**Design review: a 74-residue minibinder against an archaeal DNA-binding protein**

The target was a protein annotated as DNA-binding, from an unclassified member of Candidatus Micrarchaeota; the sequence used may be only one domain of it. All structures and all effects on binding described here were computed, and none was measured in an experiment.

Target sequence: MGDEEEAQAERQKKLHAYLARMNENAAEEEKKKQLLAKLVDEKAFDRLMNVRIGHDELYNGVISLLVRLANAGQIKGKLNEEQVVKLLSTLTEREVPKIQFKRK

The site lay mainly on target helices. Leu65, Leu66, Leu69, Ala72, Leu87 and Leu91 offered greasy surface, while Arg68, Gln83, Lys86 and Thr90 added polar or charged groups. Nearby loops contributed Gln74, Lys76, Leu79 and Glu93.

Starting binder sequence: MSKEELKEKIKEKFKENGVSEEAIKLIEVLADIYMENDPDPESFGLSMLKAGFILNDGNPEPAEEIMEEILAEQ

Structure prediction before any mutation:
């Protein structure tokens, strides 16, 4: 008898934790966008929004990089699209898989 | 010393301090940004060094010492 009530309470706790995490994620995403708007120009911002759709880890990697540098005062002015594309290319490293089999 | 020469010497210092080649490539992209934005070679060199140490462990403190070492080697 007590097991069913404990299971329902546990499920409700998991639901509340999940919803709280979703709200935290949405707030974090809004903060990321606000920071980006200060650190990159409009074209670069649009490029990063497109990256976010298909490459969330790369998007978060670029933001983490820019935030760490900005907090230390290492970003002056706004990065343009060309500069952001170079960062994205470097963070993805070697993305061409077919070249890899020749090196071995 | 030109910014380009300083960039290459700083890359060598990062390698000596155990910075991976992948991280050096990333730092070099940042250096190109600083090269356009910083007004003189010393400002550029400090920006590049600080960026590298911030990315490495969040501590830019070694940047000034390394810069002094590079300038003294001229």
């Amino acid at each position: 008898m007590g097991d069913e009530e404990e299971a329902q309470a546990e499920r409700q706790k998991k639901l509340h934790a999940y919803l709280a995490r979703m709200n935290e994620n949405a707030a974090e995403e809004e903060k990321k966008k606000q920071l980006l708007a200060k650190l990159v120009d409009e074209k670069a911002f649009d490029r990063l929004m497109n990256v976010r759709i298909g490459h969330d880890e790369l998007y978060n990697g670029v933001i983490s990089l820019l935030v760490r540098l900005a907090n230390a005062g290492q970003i002056k002015g706004k990065l343009n699209e060309e500069q952001v594309v170079k960062l994205l290319s470097t963070l993805t490293e070697r993305e061409v898989p077919k070249i890899q089999f020749k090196r071995k | 010393m030109s910014k380009e020469e300083l960039k290459e010497k700083i890359k060598e210092k990062f390698k000596e301090n155990g910075v991976s080649e992948e991280a050096i490539k990333l730092i070099e992209v940042l250096a190109d940004i600083y090269m356009e934005n910083d007004p003189d070679p010393e400002s550029f060199g400090l920006s590049m060094l600080k960026a590298g140490f911030i990315l490495n462990d969040g501590n830019p403190e070694p940047a000034e010492e390394i810069m002094e070492e590079i300038l003294a080697e001229q």

Two binder helices met this surface. From helix 2, Leu26, Val29, Leu30 and Ile33 supplied nonpolar contacts, Tyr34 reached target Gln74, and Glu36 hydrogen-bonded to target Gln83. From helix 3, Ser47, Lys50, Ile54 and Leu55 met target residues between Leu65 and Gln74. This starting design was the first parent sequence.

1. The first mutant carried Y34H, on binder helix 2. Tyr34 packed against target Gln74, and its side chain hydrogen-bonded to that residue's backbone. The substitution was predicted to weaken binding, so the parent sequence stayed as it was. The model gave no reliable placement for His34, so its contacts could not be read. A likely reason is that histidine, with a smaller ring and no hydroxyl, replaced tyrosine's contacts poorly.

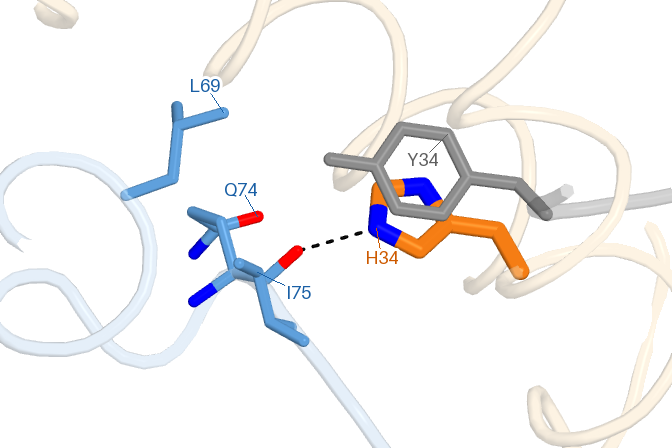
Y34H in close-up with target Leu69, Gln74 and Ile75; the old side chain is gray, the new one orange and the target's residues blue. These views use one predicted model apiece and draw its polar contacts as dashes; the text goes by what most predictions agree on, which may be fewer bonds.

2. Next came N37Q, near the end of binder helix 2, again in the starting design. Asn37 made only slight contact with target Lys76. The mutant was superior by the score and became the parent sequence. The binder's pose shifted, and the Gln37 side chain packed against Lys76 and hydrogen-bonded to its backbone, while Glu36 lost its hydrogen bond to target Gln83. Glutamine keeps asparagine's amide but is longer, which probably helped it reach the loop.

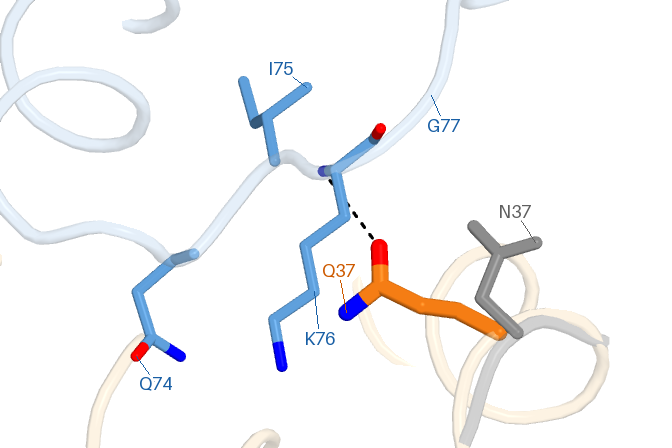
N37Q in close-up with target Gln74, Ile75, Lys76 and Gly77, the old binder laid onto the new pose.

3. The third mutant joined L26M/I54A. In the parent sequence, Leu26 on helix 2 packed against target Leu65 and Thr90. Ile54 on helix 3 packed against target Ala72, and its backbone hydrogen-bonded to target Arg68. The predicted effect was strongly negative, and the parent sequence was kept. Neither new residue had a placement that could be trusted. Alanine's loss of nonpolar bulk may have contributed, but the pair was tested together and the damage cannot be divided between them.

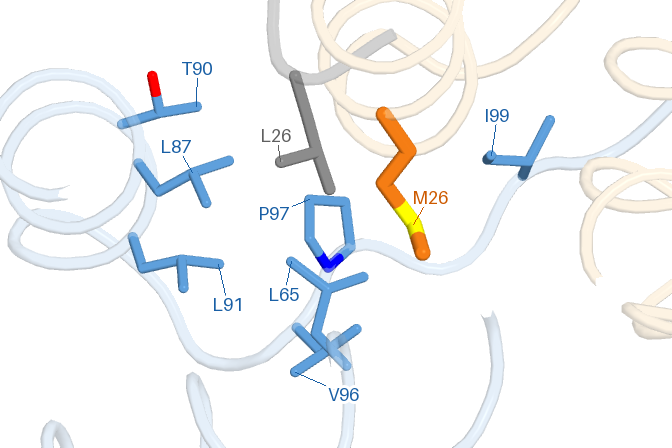
L26M in close-up with target Leu65, Leu87, Thr90, Leu91, Val96, Pro97 and Ile99, the mutant laid onto the earlier design's pose.

4. The next mutant combined E22F/L30M, both on binder helix 2. Glu22 lay against target Arg94, and Leu30 packed against target Leu69. By the score, the mutant was level with the parent sequence, which was retained. Phe22 packed against target Leu91 instead, and Met30 kept the contact with Leu69. Elsewhere, Ser47 gained a hydrogen bond to target Lys76 and Leu55 reached Leu69, but the backbone hydrogen bond from Ile54 to Arg68 was lost. These gains and losses may have offset one another.

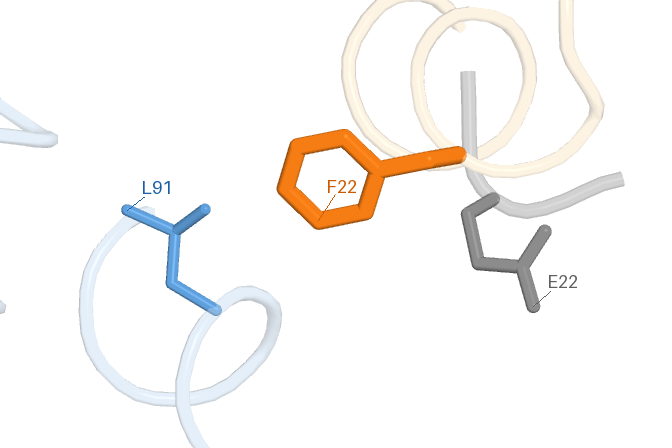
E22F in close-up with target Leu91, the old binder laid onto the new pose.

5. L30F/S47K followed, made in the parent sequence that carried Gln37. Leu30 packed against target Leu69, while the backbone of Ser47 hydrogen-bonded to target Gln74. The double mutant was predicted to strengthen binding, and it became the new parent sequence. Phe30 now touched target Leu66, Leu69 and Leu87. Lys47 kept the backbone hydrogen bond, although its positive charge sat close to that of target Lys76. Lys25 also gained a salt bridge with target Glu93, Tyr34 a hydrogen bond to Gln74, and Leu55 a contact with Leu69. The larger aromatic side chain plausibly suited this leucine-rich patch, but the two substitutions were not separated.

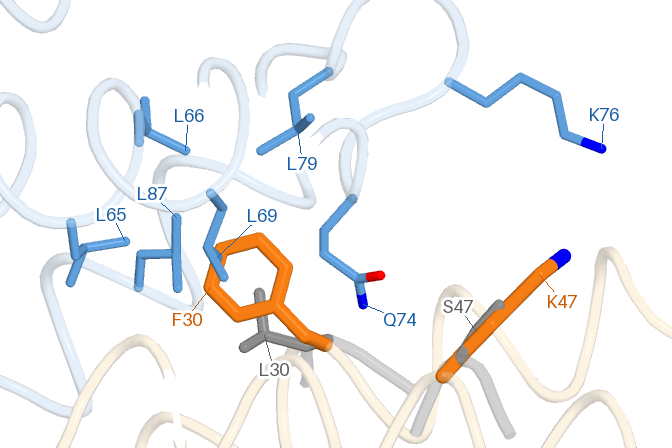
L30F and S47K in close-up with target Leu65, Leu66, Leu69, Gln74, Lys76, Leu79 and Leu87.

6. Y34H was then tried again, this time in the parent sequence with Phe30 and Lys47. Tyr34 now hydrogen-bonded to both the backbone and the side chain of target Gln74, besides packing against it. The mutant was far inferior by the score, and the parent sequence stood. His34 again lacked a dependable placement. The inference from the first attempt still fits: histidine appears a poor stand-in for tyrosine's larger ring and hydroxyl.

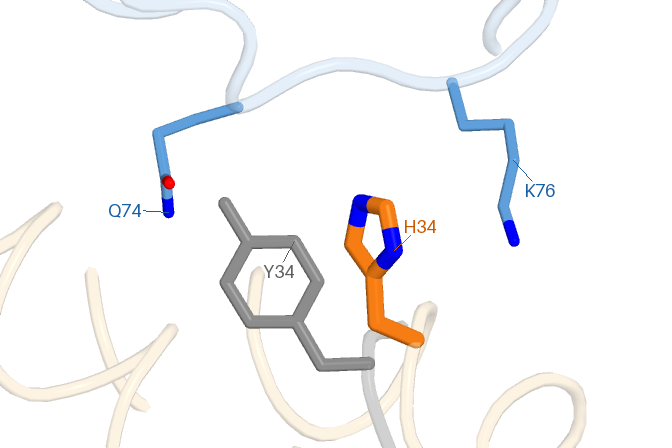
Y34H in close-up with target Gln74 and Lys76, the mutant laid onto the earlier design's pose.

7. L26F placed an aromatic ring on binder helix 2, where Leu26 packed against target Leu65, Thr90 and Leu91. It was predicted to weaken binding severely, and the parent sequence was unchanged. No confident contacts could be assigned to Phe26. The ring may simply have been too large for the space.

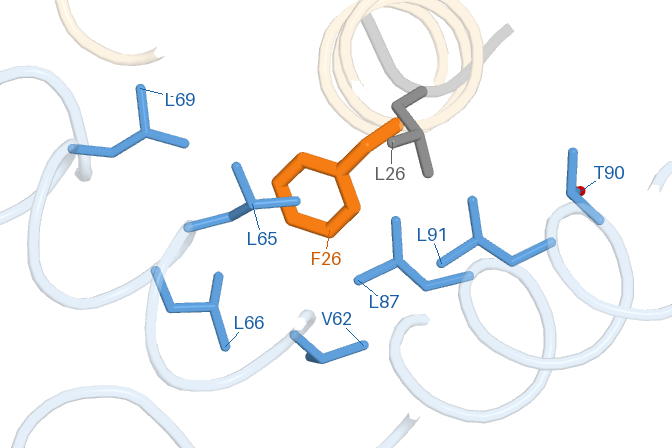
L26F in close-up with target Val62, Leu65, Leu66, Leu69, Leu87, Thr90 and Leu91.

8. F30V/I54L changed one residue on each binder helix. Phe30 packed against target Leu66, Leu69 and Leu87. Ile54 packed against Arg68, Leu69, Ala72 and Gln74, with its backbone hydrogen-bonded to Arg68. The predicted effect was negative and large, so neither substitution was carried forward. The model was unsure of both new residues. Valine offers much less nonpolar surface than phenylalanine, which may have mattered, but the share due to I54L is unknown.

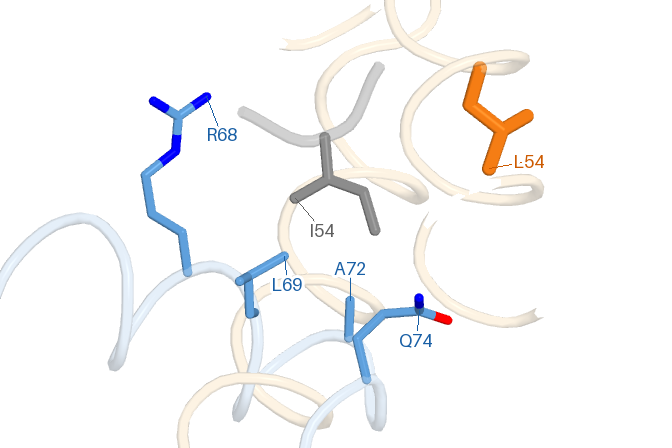
I54L in close-up with target Arg68, Leu69, Ala72 and Gln74, the mutant laid onto the earlier design's pose.

9. K25R/V29L altered two neighbors on binder helix 2. Lys25 formed a salt bridge with target Glu93, and Val29 packed against Lys86, Leu87 and Thr90. This mutant scored far below the parent sequence, which remained in place. Neither replacement was placed with confidence. Since arginine keeps lysine's positive charge, the bulkier leucine is a reasonable suspect, though the pair was never split.

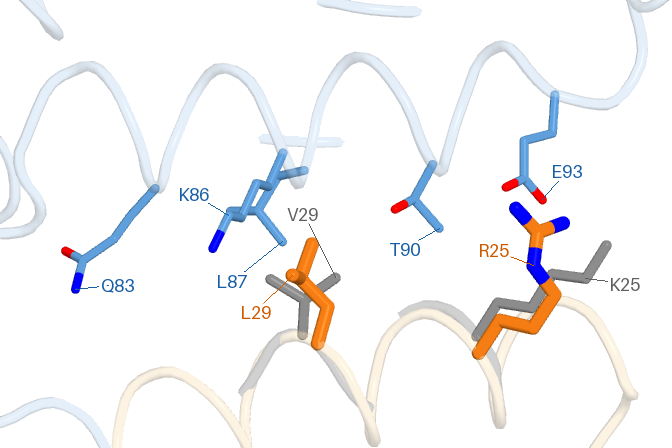
K25R and V29L in close-up with target Gln83, Lys86, Leu87, Thr90 and Glu93, the mutant laid onto the earlier design's pose.

10. K25Y tested the same helix 2 position alone, replacing the lysine that was paired with target Glu93. It was inferior by the score, and the parent sequence held. Tyr25 packed against target Thr90, but the salt bridge was gone, as was the backbone hydrogen bond from Ile54 to Arg68. Tyrosine carries no positive charge to pair with Glu93, a likely part of the cost.

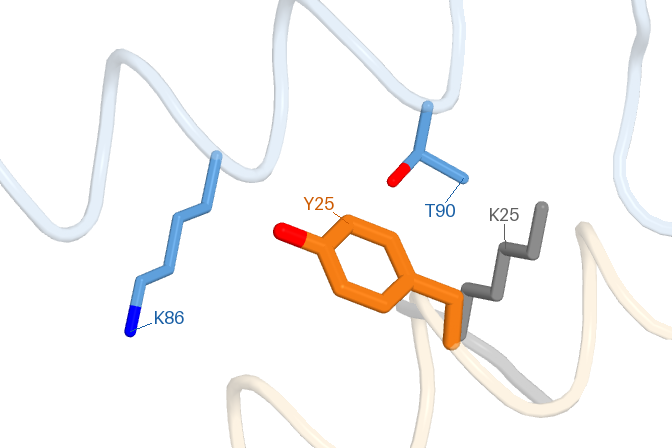
K25Y in close-up with target Lys86 and Thr90, the old binder laid onto the new pose.

11. K50E reversed a charge on binder helix 3, where Lys50 made only light contact with target Gln74. The substitution was predicted to weaken binding greatly, and the parent sequence was kept. Glu50 had no trustworthy placement. So slight a contact with an uncharged residue does not explain so large a loss.

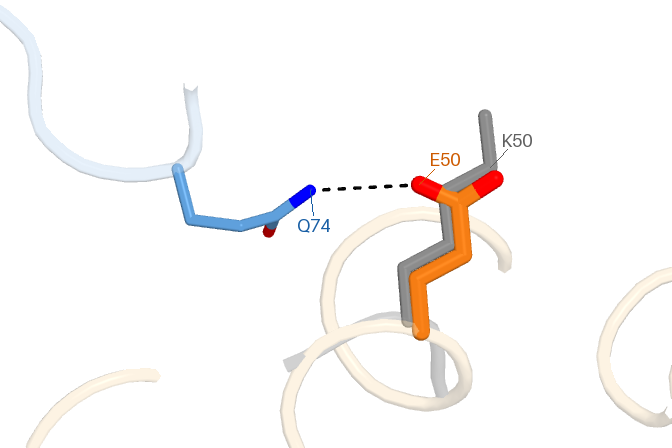
K50E in close-up with target Gln74.

12. E22A returned to the start of binder helix 2, where Glu22 now had no lasting contact with the target. The score hardly moved, and the parent sequence was retained. Ala22 lay against target Arg94. With little there to lose, a near-neutral result is unsurprising.

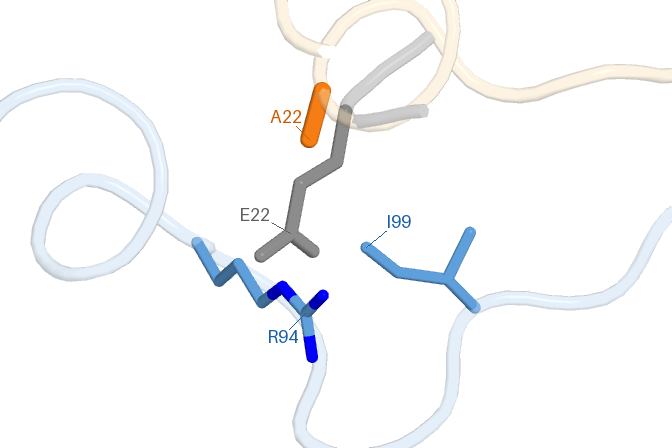
E22A in close-up with target Arg94 and Ile99, the old binder laid onto the new pose.

13. L55V/D57N altered the end of helix 3 and the loop after it. Leu55 packed against target Leu65 and Leu69, and its backbone hydrogen-bonded to Arg68; Asp57 only grazed Arg68. The mutant was far inferior by the score and was not adopted. Neither new residue could be placed confidently. Valine's smaller side chain and the loss of aspartate's negative charge near arginine are both possible causes, and the trial does not separate them.

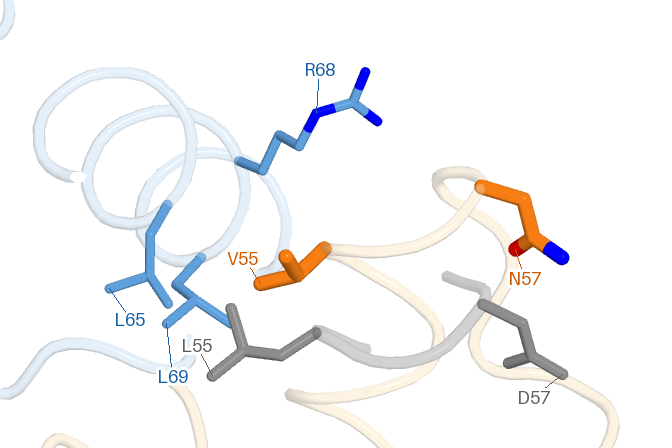
L55V and D57N in close-up with target Leu65, Arg68 and Leu69.

14. K50R kept a positive charge at the helix 3 position that lightly touched target Gln74. Its predicted effect was negligible, and the parent sequence remained. Arg50 hydrogen-bonded to Gln74, yet this brought no clear gain. Keeping the charge may explain why so little changed.

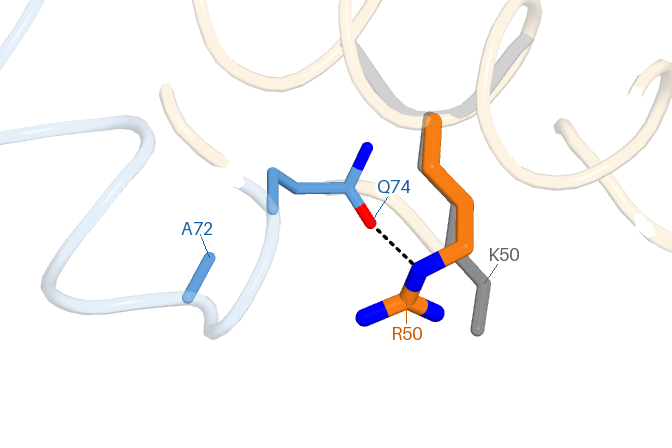
K50R in close-up with target Ala72 and Gln74, the old binder laid onto the new pose.

15. L26V shortened the helix 2 side chain that packed against target Leu65, Thr90 and Leu91. The mutant was predicted to strengthen binding and became the parent sequence. Val26 made only faint contact with those residues and Leu87, while Lys47 no longer sat close to the like charge of Lys76. The lighter contacts do not themselves explain the gain; a smaller side chain may have relieved crowding.

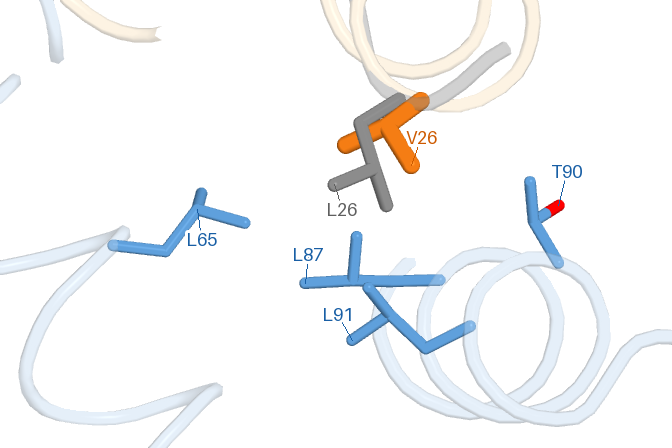
L26V in close-up with target Leu65, Leu87, Thr90 and Leu91.

16. D57Q, in the loop after helix 3, was made in the parent sequence with Val26. Asp57 had no steady contact with the target. The substitution was inferior by the score, and the parent sequence was left unchanged. Gln57 made no steady contact either, but the distant salt bridge between Lys25 and target Glu93 disappeared. How the loop change could have caused this is not clear from the contacts.

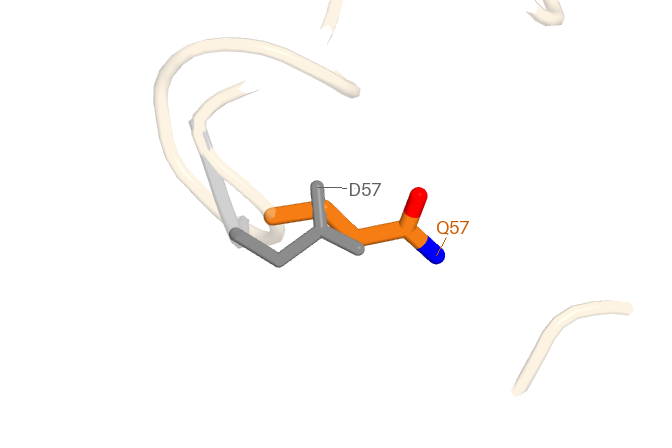
D57Q in close-up, the old binder laid onto the new pose, with no target residue close enough to be drawn.

The best design overall was therefore the mutant from trial 15, which carried L26V/L30F/N37Q/S47K relative to the start. It was predicted to bind far more strongly than the starting design, with a confidently modelled interface.

Final binder sequence: MSKEELKEKIKEKFKENGVSEEAIKVIEVFADIYMEQDPDPESFGLKMLKAGFILNDGNPEPAEEIMEEILAEQ

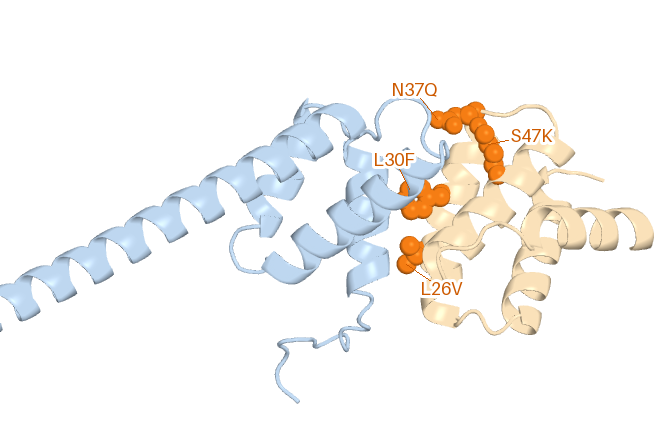
The whole final complex, with the target pale blue, the binder pale orange and the side chains that differ from the start shown as orange spheres.

**What this target wants from a binder**

The predictions favored a nonpolar core on helix 2 that was matched in size to the surface. Phenylalanine at position 30 sat well among target Leu65, Leu66, Leu69 and Leu87, though it arrived together with S47K. Position 26 favored compact valine over leucine, and phenylalanine there was strongly disfavored. Val29 and Ile33 completed this face; leucine at 29 fared badly only in company with K25R, and Ile33 was never varied.

Around that core, polar groups needed to match their partners. Tyrosine at 34 served target Gln74, and histidine failed to replace it in two parent sequences. Glutamine at 37 suited the backbone of Lys76. Lysine at 25 paired with Glu93, and tyrosine was a poorer choice. Asp32, never varied, formed a salt bridge with Lys86 in the final model.

On helix 3, the predictions favored keeping Ile54 and Leu55, whose backbones met Arg68 and whose side chains covered nearby nonpolar surface, although their replacements were tested only in pairs. Position 50 tolerated lysine or arginine but not glutamate. Position 22 was permissive, and Asp57 was best left alone even without a steady contact. The changes to avoid were oversized groups at 26, lost bulk at 30 and a negative charge at 50, with the caution that F30V was tested only alongside I54L.